Fitting a minibinder to a Serratia fimbrial protein

How can a small helical protein cover an oily patch when charged side chains and exposed backbone lie right beside it? Burying nonpolar atoms is generally favorable, but polar groups that lose their water need new partners. This site on a type 1 fimbrial protein from Serratia poses that problem, mixing prolines, leucines and valine with lysines, arginine and glutamate.

The target sequence is MKHHPLVCVLGMLTVLSTTSALAEKDNLRFRGALVAEPCVIAPGDEEVQLAFGVIVDKYLYQNVRTVGMPFELRLAQCDLSLAKSISVTFTTSEESRELPGLLVPVGNAKGIAIGLETASGQTIKLDKASELYPLTQGSNVIHLKAYVQVEPLALANRSVVLGAFTAVSTFRLTYE

The starting binder, 68 residues long, is GEEEAREKALERLEQAEEKYAGKNPPMMKILKYYRDYFEEVGESDESSEEKIKKYRDIIELYEKLLKP

Co-folded model of the target and the binder:
């Protein structure tokens, strides 16, 4: 006595639509770039404000310019793994037309311009990178000087206008 | 063009240097600054249009200096 098995039709499972709802893995990605700056400048130190005392016009007519007035740029937390040296570029809203690369003072004084120089006396013209300064790890101080110079027409005509003035310059650092 | 502006600026520089030579030592210091600036403009990577503008600025200033 033999029982032949019936042909079983195996139904294929067609319920696969529920597997598409979930991504197979976590797709959280950050595509931003973290940019590390070699040094830190405190907020507000990006601007240099110079307040010059009394300047005697006779001194300018004899000597062309004043002795340089020292000032400093303070750099903190410099990381030599990111940069070995730095240059500075100074900018302003108004450059002297008669002395290219010098800035125009704000105030009542006329016939003068403000120059910037290195501690060694090398002129730093507006919108031009300074010489390279070597960095040390951690804190750095860049020693600079500012001076007042008579403009050529005011010198020729002896027409400097005396008055109170200040100079405002913004600086940018370029690292190497 | 740029070469014409450069030559005219140089001519004005030379005329002013001759005018003030031995007469105004402070002015000669300023004119030396301008001689250096003139050479810097010539050596720069700036466009011809920018160089021409700077040479014309030199010409304008020096024509005022050359007036009696």
């Amino acid at each position: 006595m033999k029982h032949h098995p019936l042909v079983c039709v195996l139904g294929m499972l067609t319920v696969l639509s529920t597997t598409s709802a979930l991504a197979e893995k976590d797709n959280l990605r950050f595509r931003g770039a973290l940019v590390a700056e070699p040094c830190v400048i405190a907020p507000g130190d990006e601007e240099v404000q110079l307040a010059f005392g009394v300047i005697v016009d006779k001194y300018l007519y004899q000597n062309v310019r004043t002795v340089g007035m020292p000032f400093e740029l303070r750099l903190a937390q410099c990381d030599l793994s990111l940069a070995k040296s730095i240059s500075v570029t100074f900018t302003t809203s108004e450059e002297s037309r008669e002395l290219p690369g010098l800035l125009v003072p704000v105030g009542n004084a006329k016939g003068i311009a403000i120059g910037l120089e290195t501690a060694s006396g090398q002129t730093i013209k507006l919108d031009k990178a300074s010489e390279l300064y070597p960095l040390t790890q951690g804190s750095n101080v860049i020693h600079l000087k500012a001076y007042v110079q008579v403009e050529p027409l005011a010198l020729a005509n002896r027409s400097v206008v005396l008055g109170a003035f200040t100079a405002v310059s913004t600086f940018r650092l370029t690292y190497e | 063009g740029e070469e014409e502006a450069r030559e005219k600026a140089l001519e004005r520089l030379e005329q002013a240097e001759e005018k003030y030579a031995g007469k105004n030592p402070p002015m000669m210091k300023i004119l030396k600054y301008y001689r250096d600036y003139f050479e810097e403009v010539g050596e720069s990577d700036e466009s011809s249009e920018e160089k021409i503008k700077k040479y014309r600025d030199i010409i304008e200033l020096y024509e005022k200096l050359l007036k009696p």

Every structure and outcome here is a computed prediction, with no binding experiment behind it. The binder meets the target with its second and third helices, and each variant is made from the best design so far.

Binder Tyr37, in the second helix, rests on target Pro100. Would Tyr37 to Asp mature affinity? No, it is predicted to erode it. Asp37 forms a salt bridge with target Lys125 but leaves the proline, and an exposed charge pair probably cannot repay the loss of the ring's contact.

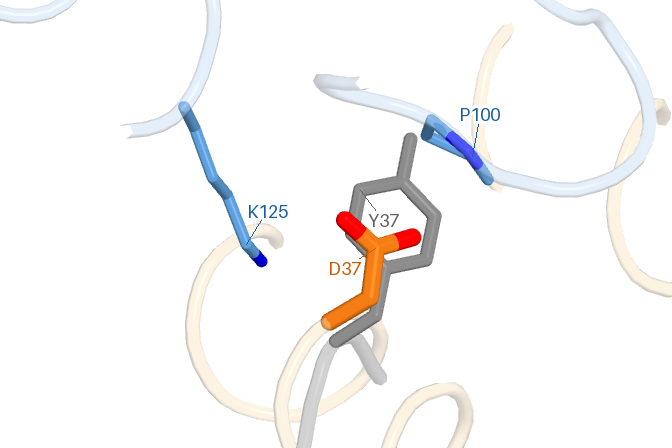
Tyr37 to Asp near target Pro100 and Lys125, with the old side chain gray, the new one orange and target residues blue. Throughout, dashed lines are the polar contacts of just the one model drawn; the text follows the consensus of the predictions, so the two can differ.

Binder Pro26, in the same helix, touches target Gln62 and Leu155. Would a variant with Pro26 to Phe, plus Tyr37 to Ile over target Pro100, outcompete the starting design? No, it is expected to lose badly. No reliable bound arrangement emerges, so contacts cannot tell us which swap is responsible.

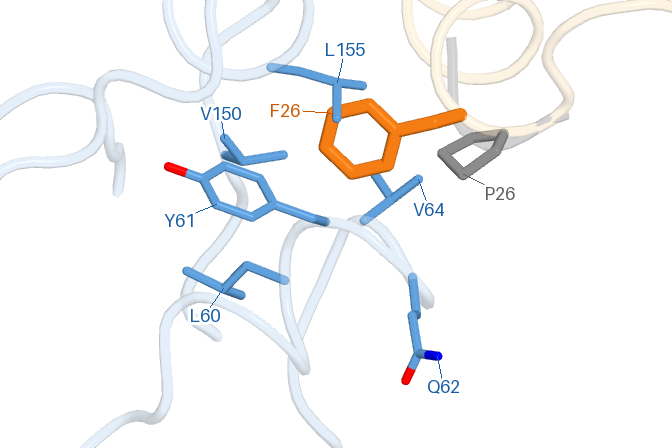
Pro26 to Phe, laid onto the earlier design's pose, with target Leu60, Tyr61, Gln62, Val64, Val150 and Leu155.

At those same positions, do Pro26 to Asp and Tyr37 to Ala make a weaker or stronger partner? Far weaker, the prediction says, and again the binder cannot be placed with confidence. A charge near target Leu155 and the loss of cover over target Pro100 could both be costly, but neither swap is tried alone.

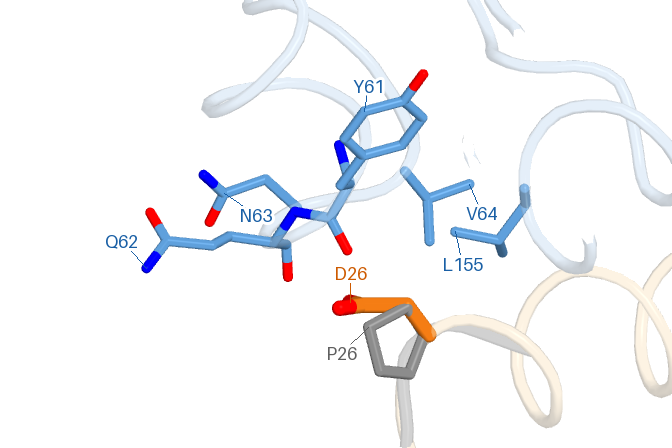
Pro26 to Asp, laid onto the earlier design's pose, with target Tyr61, Gln62, Asn63, Val64 and Leu155.

In the third helix, binder Lys64 leans against target Leu153. Does Lys64 to Arg make a better or a worse binder? Neither, as predicted binding stays comparable. Arginine keeps the contact, probably because both side chains have a stretch of nonpolar carbons to offer the leucine. Lys64 stays.

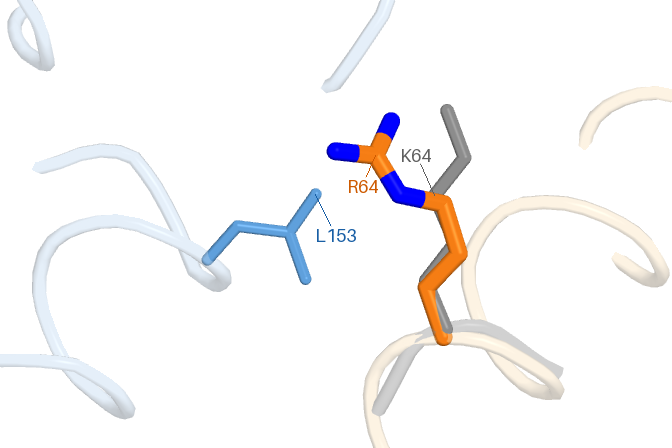
Lys64 to Arg beside target Leu153.

Binder Lys67, near the end of that helix, has no lasting contact with the target. Is Lys67 to Ala likely to harm binding? No, it is predicted to be neutral. Alanine makes no steady contact either, so there seems to be little to gain or lose.

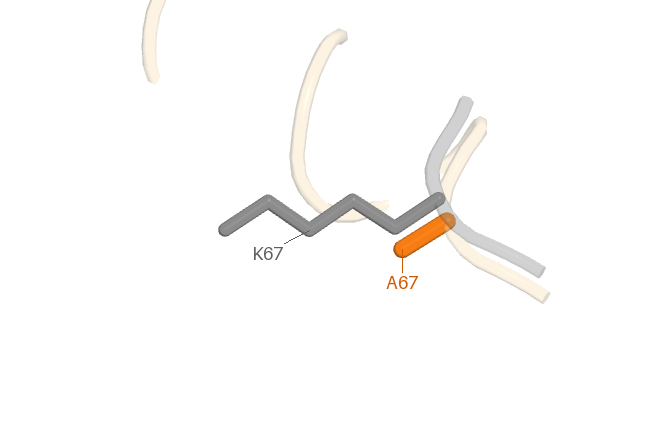
Lys67 to Ala, with no target residue close enough to draw.

Binder Glu40 forms a salt bridge with target Lys125, while binder Leu65 sits against target Pro152 and Leu153. Would Glu40 to Gly with Leu65 to Phe mature affinity? No, predicted affinity falls steeply, and the binder's placement becomes uncertain. Glycine removes a charge and may loosen the second helix, while phenylalanine may crowd the third helix's contact. The starting design remains the best so far.

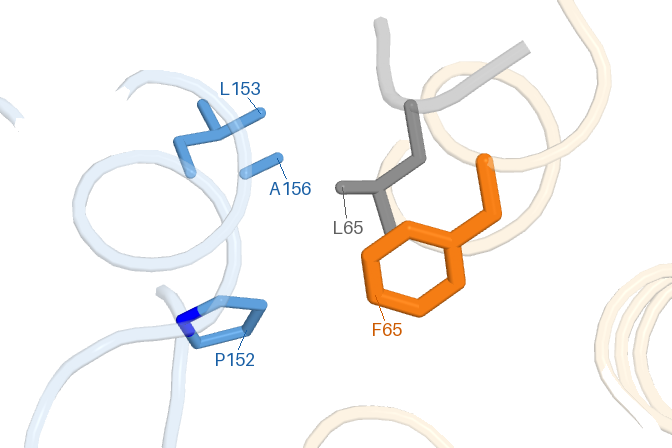
Leu65 to Phe with target Pro152, Leu153 and Ala156.

Neither binder Ile58, in the third helix, nor Pro68, at the chain's end, steadily touches the target. Would a variant with Ile58 to Met and Pro68 to Val outcompete the starting design? Yes, by a wide predicted margin. Val68 settles against target Ala156 and Asn157, while Met58 makes no steady contact. The extended interface is a plausible cause, although methionine could help from within the binder. Both swaps are carried forward.

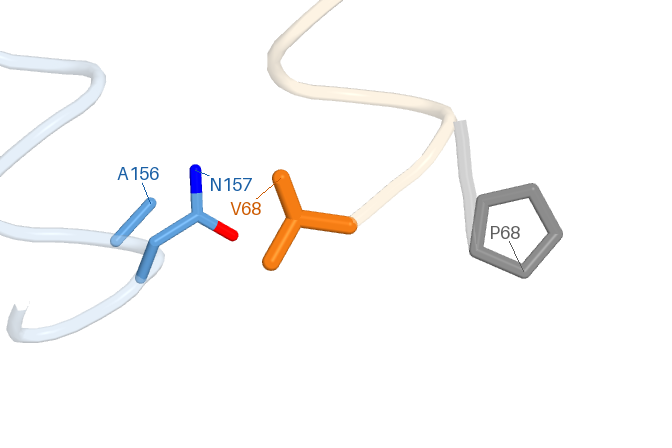
Pro68 to Val with target Ala156 and Asn157.

Binder Val68 now meets target Ala156 and Asn157, and binder Lys64 still touches target Leu153. Do Lys64 to Leu and Val68 to Tyr give a weaker or stronger partner? Weaker, it appears from the prediction. Both positions keep their contacts, Tyr68 adds a hydrogen bond to target Asn157, and binder Tyr33 reaches target Leu102. The contacts do not explain the loss, a reminder that extra interactions need not improve a design.

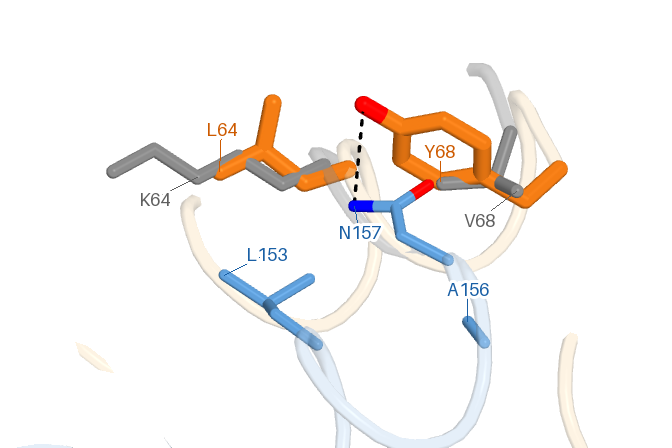
Val68 to Tyr and Lys64 to Leu with target Leu153, Ala156 and Asn157.

Binder Tyr20, in the first helix, grazes target Ala156, and binder Leu65 covers target Pro152 and Leu153. Do Tyr20 to Glu and Leu65 to Asp make a better or a worse binder? A far worse one, as modelled. Glu20 has no steady contact, and Asp65 pairs with target Arg97. Binder Leu61, Lys64 and Val68 lose target Pro152, Leu153 and Ala156 respectively, although binder Tyr33 gains target Leu102 and binder Leu66 gains target Leu153. A charge facing the oily patch plausibly displaces the third helix, but Glu20 may share the blame.

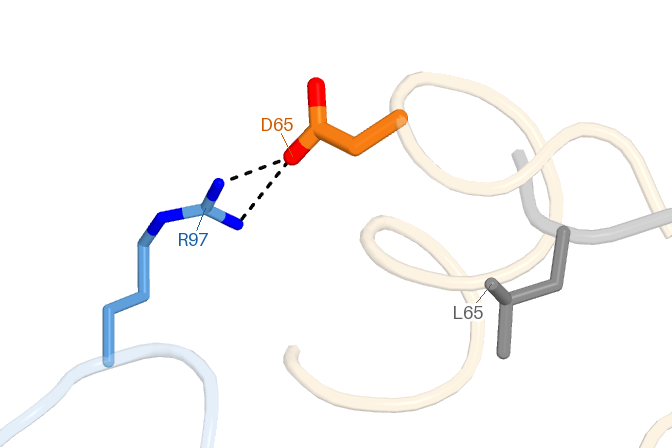
Leu65 to Asp with target Arg97, the old binder laid onto the new pose.

Binder Leu61 nestles among target Glu98, Pro152 and Leu153, sharing that leucine with binder Lys64. Are Leu61 to Tyr and Lys64 to Glu likely to be harmful? Yes, the expected harm is large. The binder's new tyrosine lies against target Arg97 and Glu98, leaving Pro152 and Leu153. Binder Glu64 keeps its leucine contact, and binder Tyr33 gains target Leu102. The ring may be too large for the space at position 61, though the charge reversal at 64 could also matter.

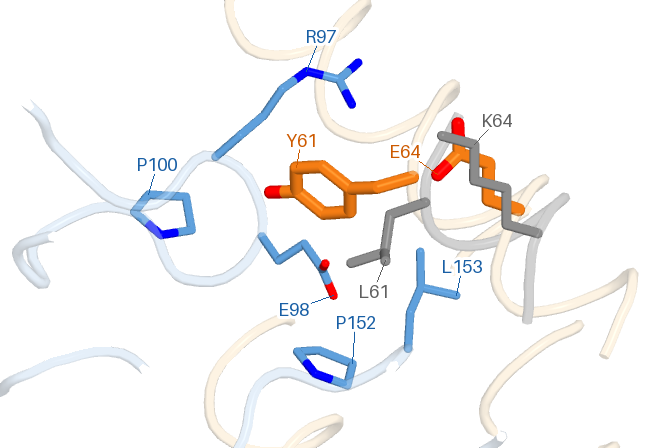
Leu61 to Tyr and Lys64 to Glu with target Arg97, Glu98, Pro100, Pro152 and Leu153.

In the second helix, binder Tyr33 touches target Leu99 and hydrogen bonds to the backbone of Pro100. Binder Tyr34 lies against target Glu98 and bonds to its backbone. Would Tyr33 to Leu with Tyr34 to Glu mature affinity? Yes, predicted affinity improves. Leu33 only brushes target Gln149, and Glu34 only skims target Glu98, Leu99 and Pro100, so the contacts leave the gain unexplained. This becomes the best design so far.

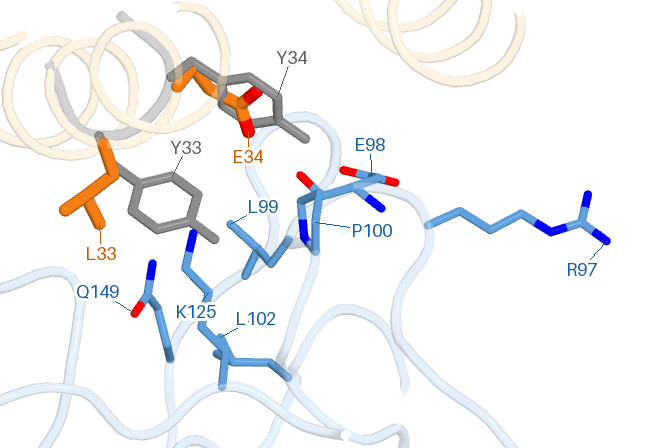
Tyr34 to Glu and Tyr33 to Leu with target Arg97, Glu98, Leu99, Pro100, Leu102, Lys125 and Gln149.

Binder Leu33 now scarcely reaches target Gln149. Would a Leu33 to Tyr variant outcompete the best design so far? Yes, it is predicted to, and the swap is kept. The ring fits against target Leu99, Leu102 and Lys125, and the hydrogen bond to the Pro100 backbone returns, which probably explains the gain. The previous improvement can now be traced to Tyr34 to Glu, the only one of those swaps still present. A favorable pair can hide an unfavorable member.

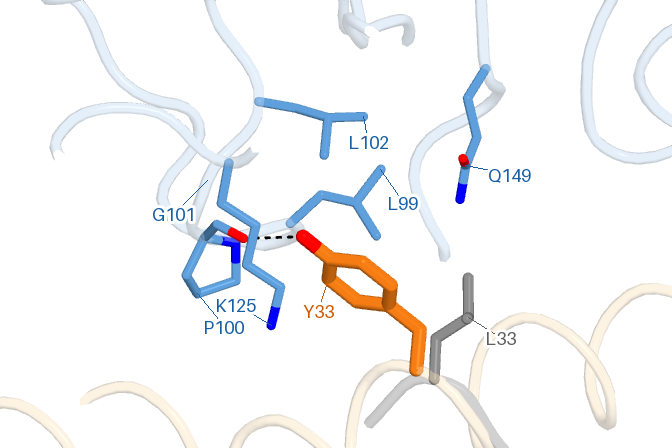
Leu33 to Tyr with target Leu99, Pro100, Gly101, Leu102, Lys125 and Gln149.

Binder Lys29 lies along target Val64, while binder Glu34 lightly touches target Glu98, Leu99 and Pro152. Do Lys29 to Glu and Glu34 to Ala give a weaker or stronger partner? Weaker, by prediction. Glu29 still meets the valine, and Ala34 has no steady contact. Altered charge at either position may be responsible, but the contacts cannot settle it.

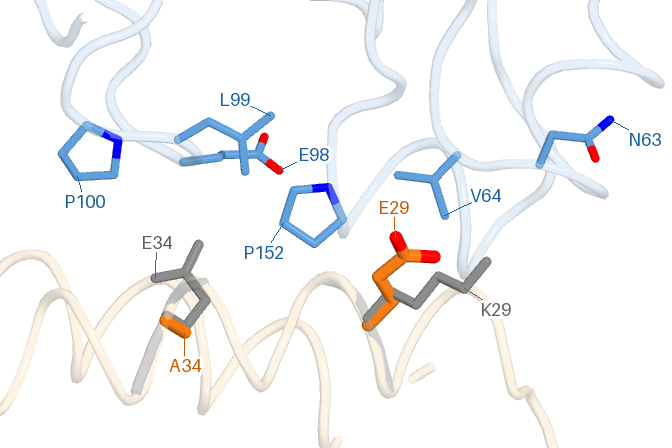
Lys29 to Glu and Glu34 to Ala with target Asn63, Val64, Glu98, Leu99, Pro100 and Pro152.

Binder Ala5 and Leu10 sit in the first helix, away from the target. Do Ala5 to Val and Leu10 to Lys make a better or a worse binder? Neither, with computed binding about the same. The new side chains also stay clear of the target, which presumably accounts for the tie, and they are not kept.

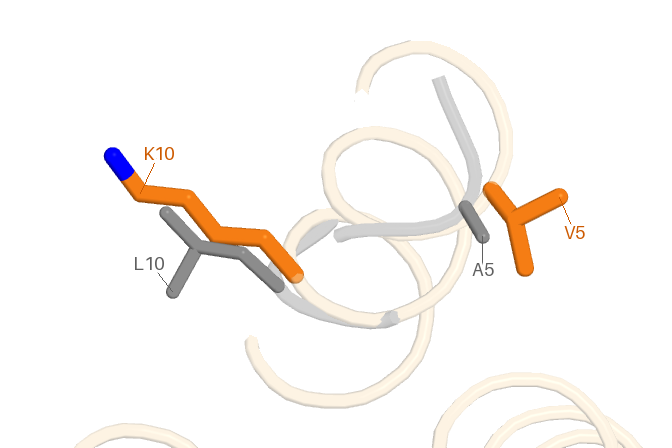
Ala5 to Val and Leu10 to Lys, with no target residue close enough to draw.

Binder Tyr37 still rests on target Pro100. Is Tyr37 to Phe likely to be harmful? No, it is modelled as neutral, and tyrosine stays. Phenylalanine preserves the proline contact. Together with the loss on swapping to aspartate, this suggests that the ring matters and its hydroxyl is dispensable.

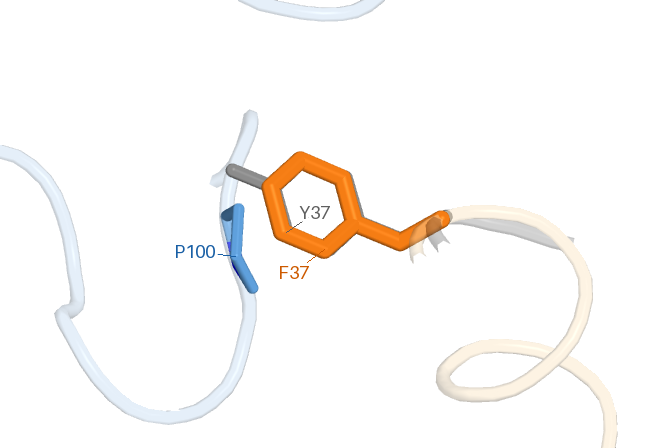
Tyr37 to Phe beside target Pro100.

Binder Tyr33 touches target Leu99, Leu102 and Lys125 and bonds to the Pro100 backbone, while binder Glu40 pairs with target Lys125 and Lys128. Would Tyr33 to Arg with Glu40 to Asp mature affinity? No, predicted affinity erodes. Neither new residue holds a steady contact. Arginine may be repelled by the lysines, and aspartate may be too short to reach them.

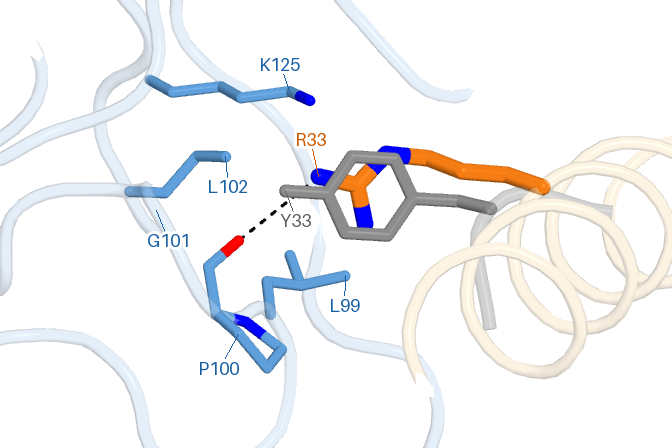
Tyr33 to Arg with target Leu99, Pro100, Gly101, Leu102 and Lys125.

The best design overall carries Tyr34 to Glu, Ile58 to Met and Pro68 to Val. It is predicted to bind far better than the start, with a confidently modelled interface.

Its sequence is GEEEAREKALERLEQAEEKYAGKNPPMMKILKYERDYFEEVGESDESSEEKIKKYRDMIELYEKLLKV

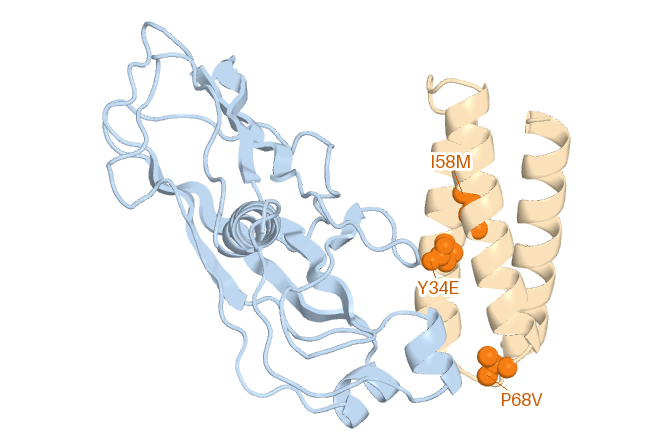
The whole final complex, with the target pale blue, the binder pale orange and the side chains that differ from the start as orange spheres.

What, then, does this target want? The predictions favor moderately sized nonpolar side chains over target Pro152, Leu153, Leu155 and Ala156, supplied by binder Met27, Ile30, Leu61, Leu65 and Val68, the last of which arrives together with Met58. Binder position 64 accepts lysine or arginine. Binder Pro26 and Lys29 meet target Gln62 and Val64, though neither is varied alone.

Around target Pro100, the predictions favor tyrosine at binder position 33, an aromatic ring at 37 and glutamate over tyrosine at 34. Acidic side chains meet the neighboring positive charges, with binder Glu40 reaching target Lys125 and Lys128, and binder Asp57 and Glu60 pairing with target Arg97.

The predictions argue against giving up the rings at binder positions 33 and 37. On the less direct evidence of paired swaps, they also discourage replacing Pro26, shortening Glu40, putting a charge at 65, or placing bulky aromatics at 61, 65 or 68.